Redesigning a minibinder against a Hydrogenophaga porin

The target is a porin family protein from Hydrogenophaga: MKKAIPLTAAVLALTAFGAHAQSSYTEPSRLYGSIGYESIGLRASSGGVTAKSDPGLLMGTIGYQLHPNIAIEGIAGGTVRKDDLKLNGFNSGLDSKVDTYGVFVKPSVNLTENFSVFGRVGYARTNASLSTGNFSVNDSTTDVAYGVGAAYNLSPNSYIQANYTQYLDKDNVEAKGWGVHYGRRF

The starting binder has 64 residues and three helices: EEYYKELFKELLKELSDPHNEIYQIVATIYFKLLKQAYKKGDDKEVEAIIKRIKDFLEFVAENQ

Here is the predicted structure of the unmutated complex.
Amino acid sequence: MKKAIPLTAAVLALTAFGAHAQSSYTEPSRLYGSIGYESIGLRASSGGVTAKSDPGLLMGTIGYQLHPNIAIEGIAGGTVRKDDLKLNGFNSGLDSKVDTYGVFVKPSVNLTENFSVFGRVGYARTNASLSTGNFSVNDSTTDVAYGVGAAYNLSPNSYIQANYTQYLDKDNVEAKGWGVHYGRRF
Amino acid sequence: EEYYKELFKELLKELSDPHNEIYQIVATIYFKLLKQAYKKGDDKEVEAIIKRIKDFLEFVAENQ
Repeated sequence: MKKAIPLTAAVLALTAFGAHAQSSYTEPSRLYGSIGYESIGLRASSGGVTAKSDPGLLMGTIGYQLHPNIAIEGIAGGTVRKDDLKLNGFNSGLDSKVDTYGVFVKPSVNLTENFSVFGRVGYARTNASLSTGNFSVNDSTTDVAYGVGAAYNLSPNSYIQANYTQYLDKDNVEAKGWGVHYGRRF
Repeated sequence: EEYYKELFKELLKELSDPHNEIYQIVATIYFKLLKQAYKKGDDKEVEAIIKRIKDFLEFVAENQ
């Protein structure tokens, strides 16, 4: 059973919890941002048939470091490399695109001065489309999203990041994948 | 217009014989795109989509 309505409540609760638990002394921005490439795999399966594609996205983030171990992030990205939708290897001739945006709470732990690992949990809206020529169909859905990753500091104000994030898992449709980012702290 | 409806009915009938839900969804998508291309008068794309529908139906028949 899907938890769409509790999902909205869960996102609101996480936001309120963060504000209550963290922020008696929230300072002006510990702002950071990143840009990266993510390969997001779309999968749908039923009865031994799997529809799949792996479009590539340009992804951007903006975040606030509320606490050394907790940040809030917004992300947005769109397809820069379409991929054909395949049905058990059959090329449908329909190119897939994905656009996504969302907000996350990002807990992290520093394993060294320059290396950290993190989780992210939040809420993402994903628009998938299939097209041929100048004609397309699309659909959008919103779901709880989560992921894990690691970041390495290149300097006090720059880092690289790798992550694996699930953006959608609903009605036998799944969108998840890997990304790499270059980020700056301000 | 009526042609698209009859094509859709025939396609669903061909695929509804205890067939996979994903095949039905893909067929519906092909039909929607064909309708768009026909309304726009893009004959090249109409022919391309018809060929893809043919190839898809052959694939489905081979995997029954």

The site spans three stretches of target strand and loop. Binder Asn20, Ile22 and Tyr23 meet the stretch from target Ala44 to Val49. Binder Val26, Tyr30, Phe56 and Phe59 face a target loop bearing Leu87, Phe90 and Leu94. The binder's second and third helices also cover the target's Leu130 to Val137 stretch, gathering around its Phe135.

All structures here are models, and all binding outcomes are predictions rather than measurements. Each candidate makes swaps in the incumbent, the best binder so far.

The first candidate swaps isoleucine 25 to threonine and arginine 52 to leucine, and predicted affinity improves. Position 25 makes no lasting contact either way. Leu52 rests against target Gly93 as arginine did, and an uncharged side chain may suit that spot better, though the swaps are not tested apart. Both are kept, despite lost binder contacts with target Gly47 and Thr132.

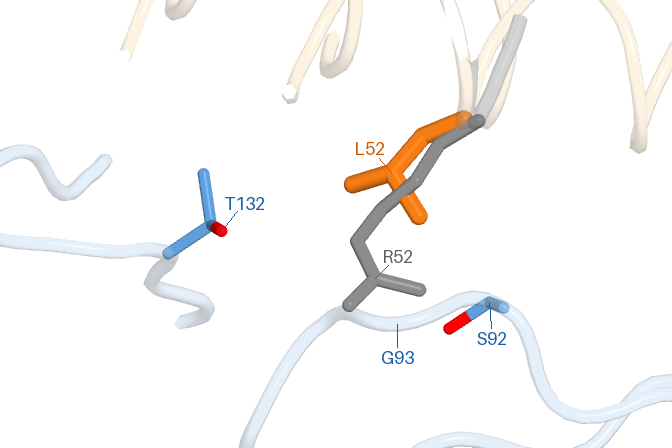
Arginine 52 to leucine is shown with the old side chain gray, the new one orange, and target Ser92, Gly93 and Thr132 blue. Throughout, dashed lines are the polar contacts of just the one model drawn; the text follows the consensus of the predictions, so the two can differ.

Against the incumbent, asparagine 20 to histidine with phenylalanine 59 to isoleucine likely loses heavily on predicted binding. Binder Asn20 had hydrogen bonded to the backbone of target Ser46, while Phe59 lay against target Leu87 and Phe90. The candidate cannot be placed reliably on the target, and either swap could be responsible.

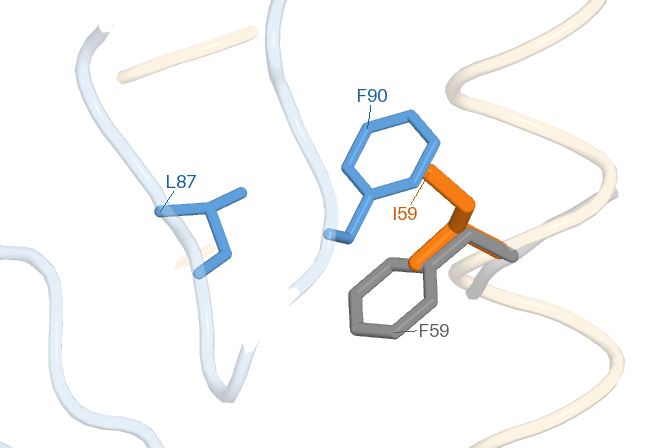
Phenylalanine 59 to isoleucine is overlaid on the incumbent's pose beside target Leu87 and Phe90.

In silico, glutamate 21 to aspartate with phenylalanine 59 to glutamine should lower affinity sharply. No dependable arrangement emerges. Since binder Glu21 only grazed the target, the likelier cause is the trade of an aromatic ring for a polar amide beside the target's nonpolar Leu87 and Phe90.

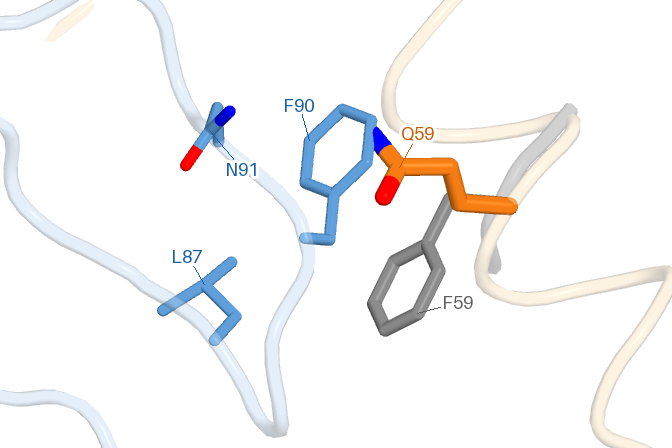
Phenylalanine 59 to glutamine is overlaid on the incumbent's pose near target Leu87, Phe90 and Asn91.

The candidate with phenylalanine 8 to methionine and histidine 19 to lysine is predicted to bind more strongly. Neither position, in the first helix and the following loop, holds onto the target before or after. Binder Tyr23 gains contact with target Leu87, so the benefit may be indirect. Both swaps carry forward.

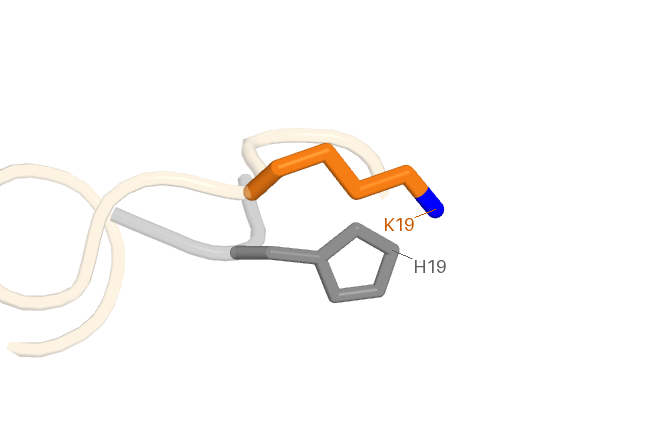
Histidine 19 to lysine is shown with no target residue near enough to draw.

Valine 26 to methionine with glutamate 45 to threonine is predicted to leave binding about unchanged. The longer Met26 reaches target Leu85 as well as Leu87, while Thr45 stays on target Phe135 but lacks glutamate's hydrogen bond to target Thr132. Elsewhere, binder Leu33 gains target Leu94 and binder Tyr23 loses target Leu87. Gains and losses may cancel, and the incumbent stays.

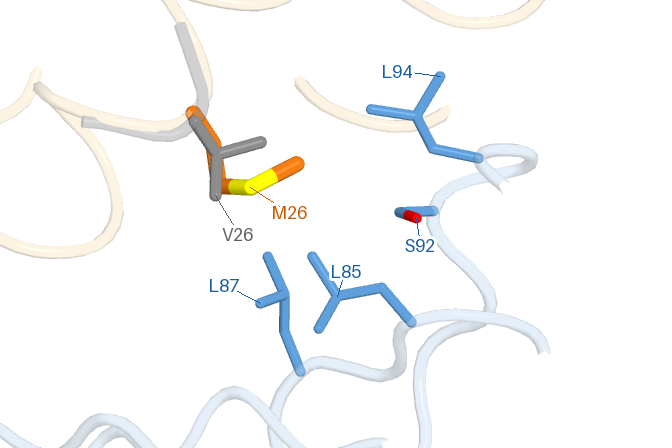
Valine 26 to methionine appears among target Leu85, Leu87, Ser92 and Leu94.

After asparagine 20 to tyrosine and alanine 37 to methionine, predicted affinity is greatly reduced. The modeled complex is too uncertain to give new contacts. Tyrosine may disrupt the small amide's bond to the backbone of target Ser46, or methionine may crowd target Phe135 where alanine fitted.

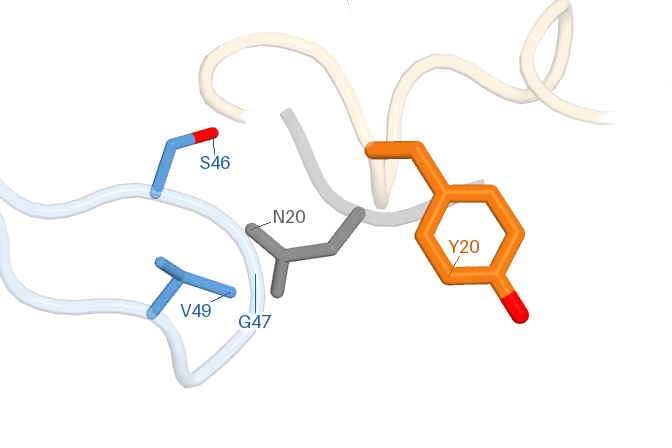
Asparagine 20 to tyrosine appears beside target Ser46, Gly47 and Val49.

Glutamate 1 to aspartate, lysine 5 to arginine and lysine 40 to alanine together likely beat the incumbent on modeled binding. Positions 1 and 5 make no persistent contact. Ala40, on the second helix, still touches target Phe135, suggesting that a methyl group serves there without lysine's flexible, charged chain. No swap can be credited alone, and all three are kept.

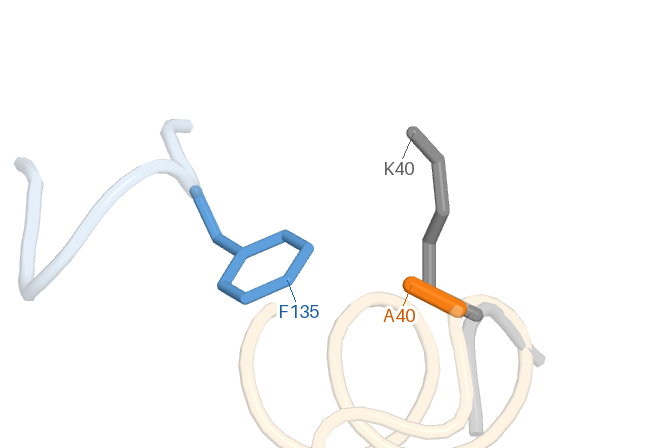
Lysine 40 to alanine is shown beside target Phe135.

By computation, isoleucine 29 to leucine, glutamine 36 to tyrosine and phenylalanine 59 to valine should lower affinity greatly. Binder Ile29 had fitted against target Leu130 and Val137, and binder Gln36 had touched target Phe135 while bonding to the backbone of target Ser136. With the ring at 59 also gone and no trustworthy pose, the blame cannot be divided.

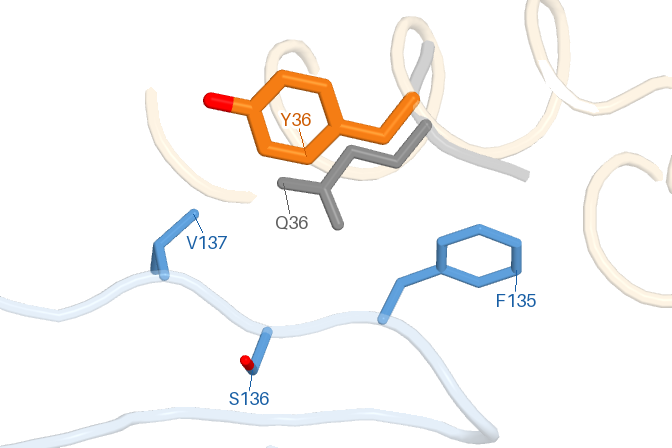
Glutamine 36 to tyrosine appears with target Phe135, Ser136 and Val137.

All told, the candidate with valine 26 to alanine and tyrosine 30 to phenylalanine is expected to bind far more weakly. Its placement is uncertain, but both swaps remove atoms facing the same target loop. Alanine offers less surface to target Leu87, and phenylalanine lacks the hydroxyl that presumably makes Tyr30's hydrogen bond to the backbone of target Ser92.

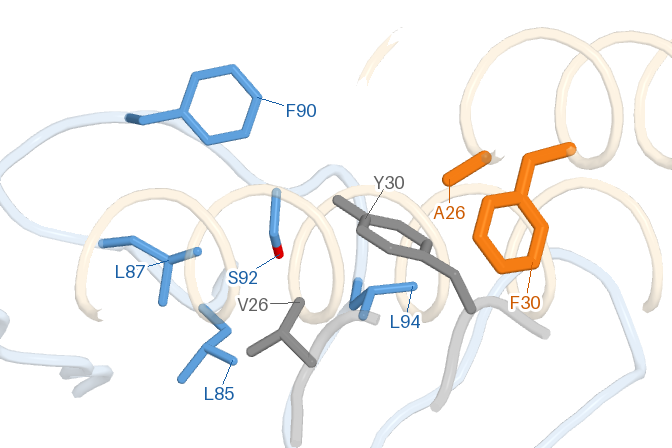
Tyrosine 30 to phenylalanine and valine 26 to alanine are overlaid on the incumbent's pose near target Leu87, Ser92 and Leu94.

Asparagine 20 to isoleucine with phenylalanine 59 to valine is predicted to make a much poorer binder. Ile20, whose side chain cannot hydrogen bond, loses both target Ser46 and Val49. The short Val59 keeps target Phe90 but no longer reaches target Leu87. Loosening two parts of the site at once plausibly explains the drop.

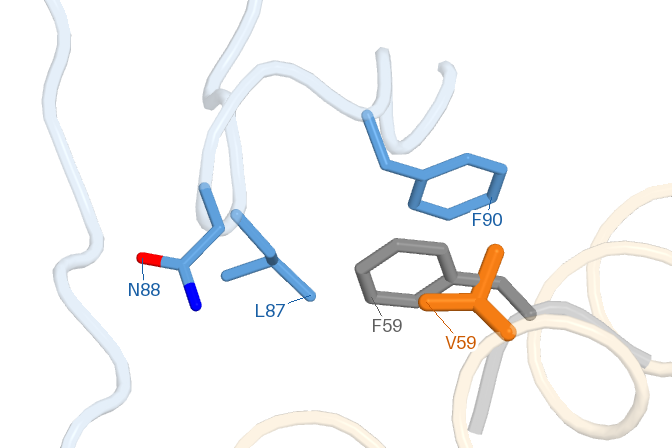
Phenylalanine 59 to valine is shown with target Leu87, Asn88 and Phe90.

After glutamate 45 to methionine and phenylalanine 59 to tyrosine, computed affinity is about the same. Met45 trades a hydrogen bond for packing across target Thr132 and Gly133, and still meets target Phe135. Tyr59 keeps a ring on target Phe90 and bonds to the backbone of target Leu87, though binder Asp55 slips off Phe90. An aromatic replacement seems tolerated, but neither swap is adopted.

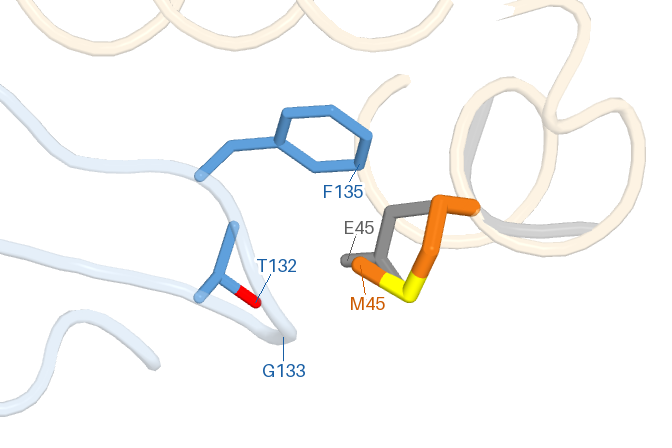
Glutamate 45 to methionine appears beside target Thr132, Gly133 and Phe135.

Isoleucine 29 to valine, leucine 33 to histidine, glutamate 45 to valine and phenylalanine 56 to isoleucine together likely lose by a wide margin on predicted binding. No convincing complex forms in the model. Histidine brings polarity where binder Leu33 covered target Phe135 and Val137, and the smaller residues at 29 and 56 may leave hydrophobic gaps.

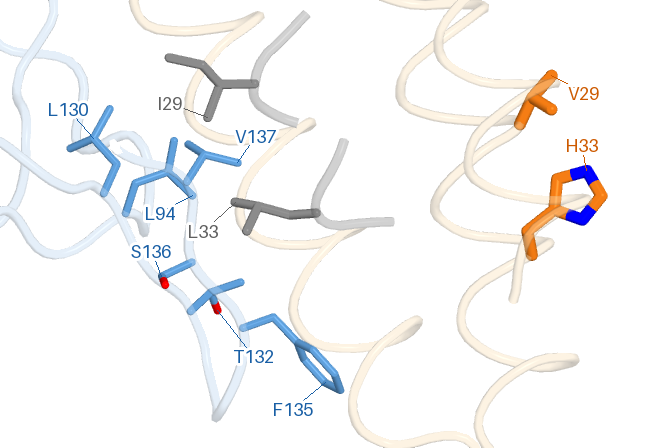
Leucine 33 to histidine and isoleucine 29 to valine are overlaid on the incumbent's pose near target Leu130, Phe135 and Val137.

In silico, glutamate 21 to threonine, tyrosine 30 to leucine, glutamate 45 to glutamine and phenylalanine 56 to tyrosine should reduce affinity steeply. With the pose unresolved, only the old contacts offer clues. Leucine cannot supply tyrosine's bond to target Ser92, and a hydroxyl at 56 may sit poorly against target Leu87 and Phe90.

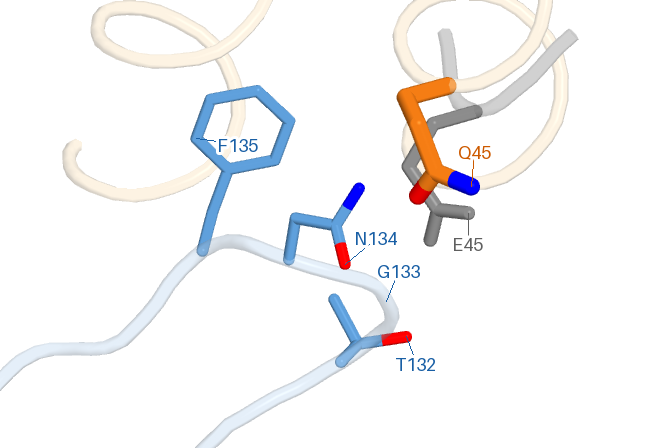
Glutamate 45 to glutamine is shown with target Thr132, Gly133, Asn134 and Phe135.

The candidate with aspartate 17 to lysine, glutamate 21 to proline, glutamate 45 to glutamine and alanine 48 to lysine is expected to bind more strongly. Pro21 settles against target Ser46, which glutamate only brushed, and may steady the start of the second helix. Gln45 stays on target Phe135, while Lys48, a turn along the third helix, takes over hydrogen bonding to target Thr132. Position 17 remains off the interface. All four swaps carry forward, their separate contributions unknown.

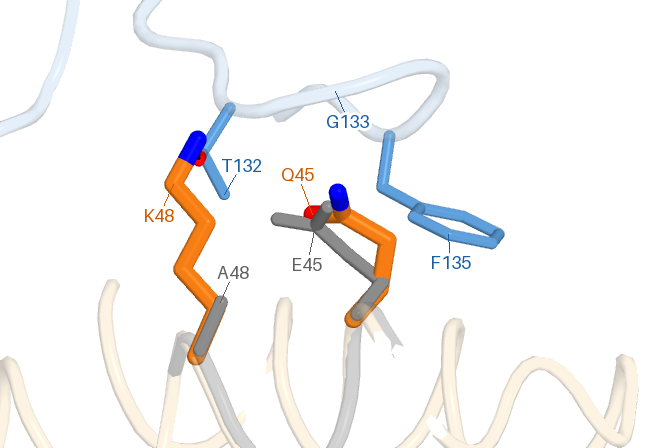
Glutamate 45 to glutamine and alanine 48 to lysine appear with target Thr132, Gly133 and Phe135.

Glutamate 2 to histidine with leucine 12 to lysine is predicted to leave binding essentially as it was. Both lie in the first helix and engage no target residue steadily, before or after. The incumbent stays.

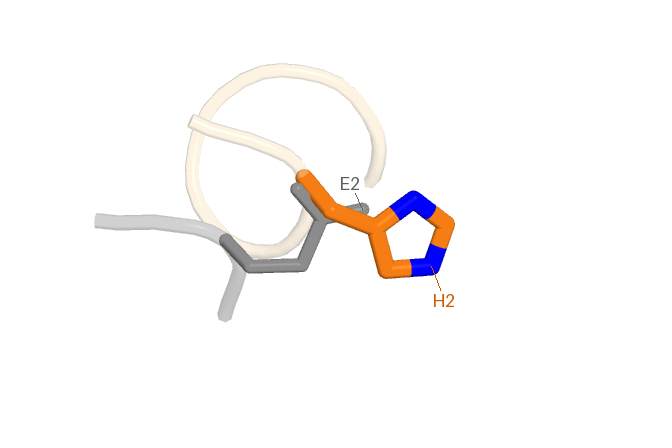
Glutamate 2 to histidine is shown without any target residue in drawing range.

The best design is therefore the fourteenth candidate, which has a confidently modeled interface and is predicted to bind far better than the start: DEYYRELMKELLKELSKPKNPIYQTVATIYFKLLKQAYKAGDDKQVEKIIKLIKDFLEFVAENQ

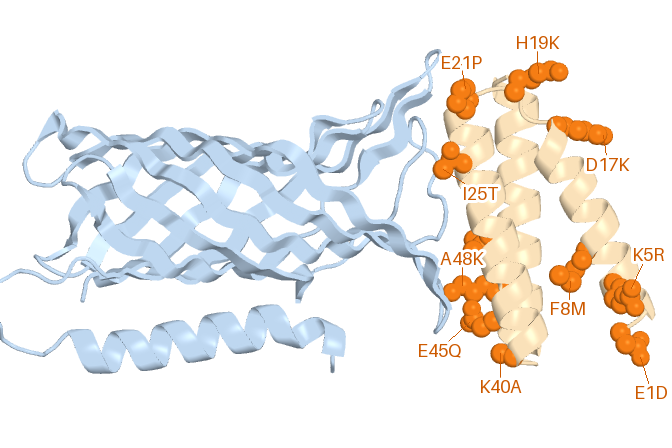
The final complex shows the target in pale blue and the binder in pale orange, with side chains that differ from the start as orange spheres.

For this target, the predictions favor a hydrophobic face edged with hydrogen bonds to the target backbone. The aliphatic part comes from binder Ile22 on target Ala44 and Val49, Val26 on target Leu87, and Ile29 and Leu33 around target Val137. Aromatic rings at binder 56 and 59 meet target Phe90, with tyrosine apparently acceptable at 59. Binder Asn20, Tyr30 and Gln36 supply the backbone bonds, to target Ser46 and Gly47, to Ser92, and to Ser136 respectively.

Around that face, the favored binder has proline at 21, alanines at 37 and 40 beside target Phe135, lysine at 48 and leucine at 52, while position 45 accepts several side chains. The predictions argue against replacing Asn20, removing the ring at 59 or the hydroxyl at 30, and making the central hydrophobic residues smaller or more polar. Each caution is an inference, because every swap is tested alongside others.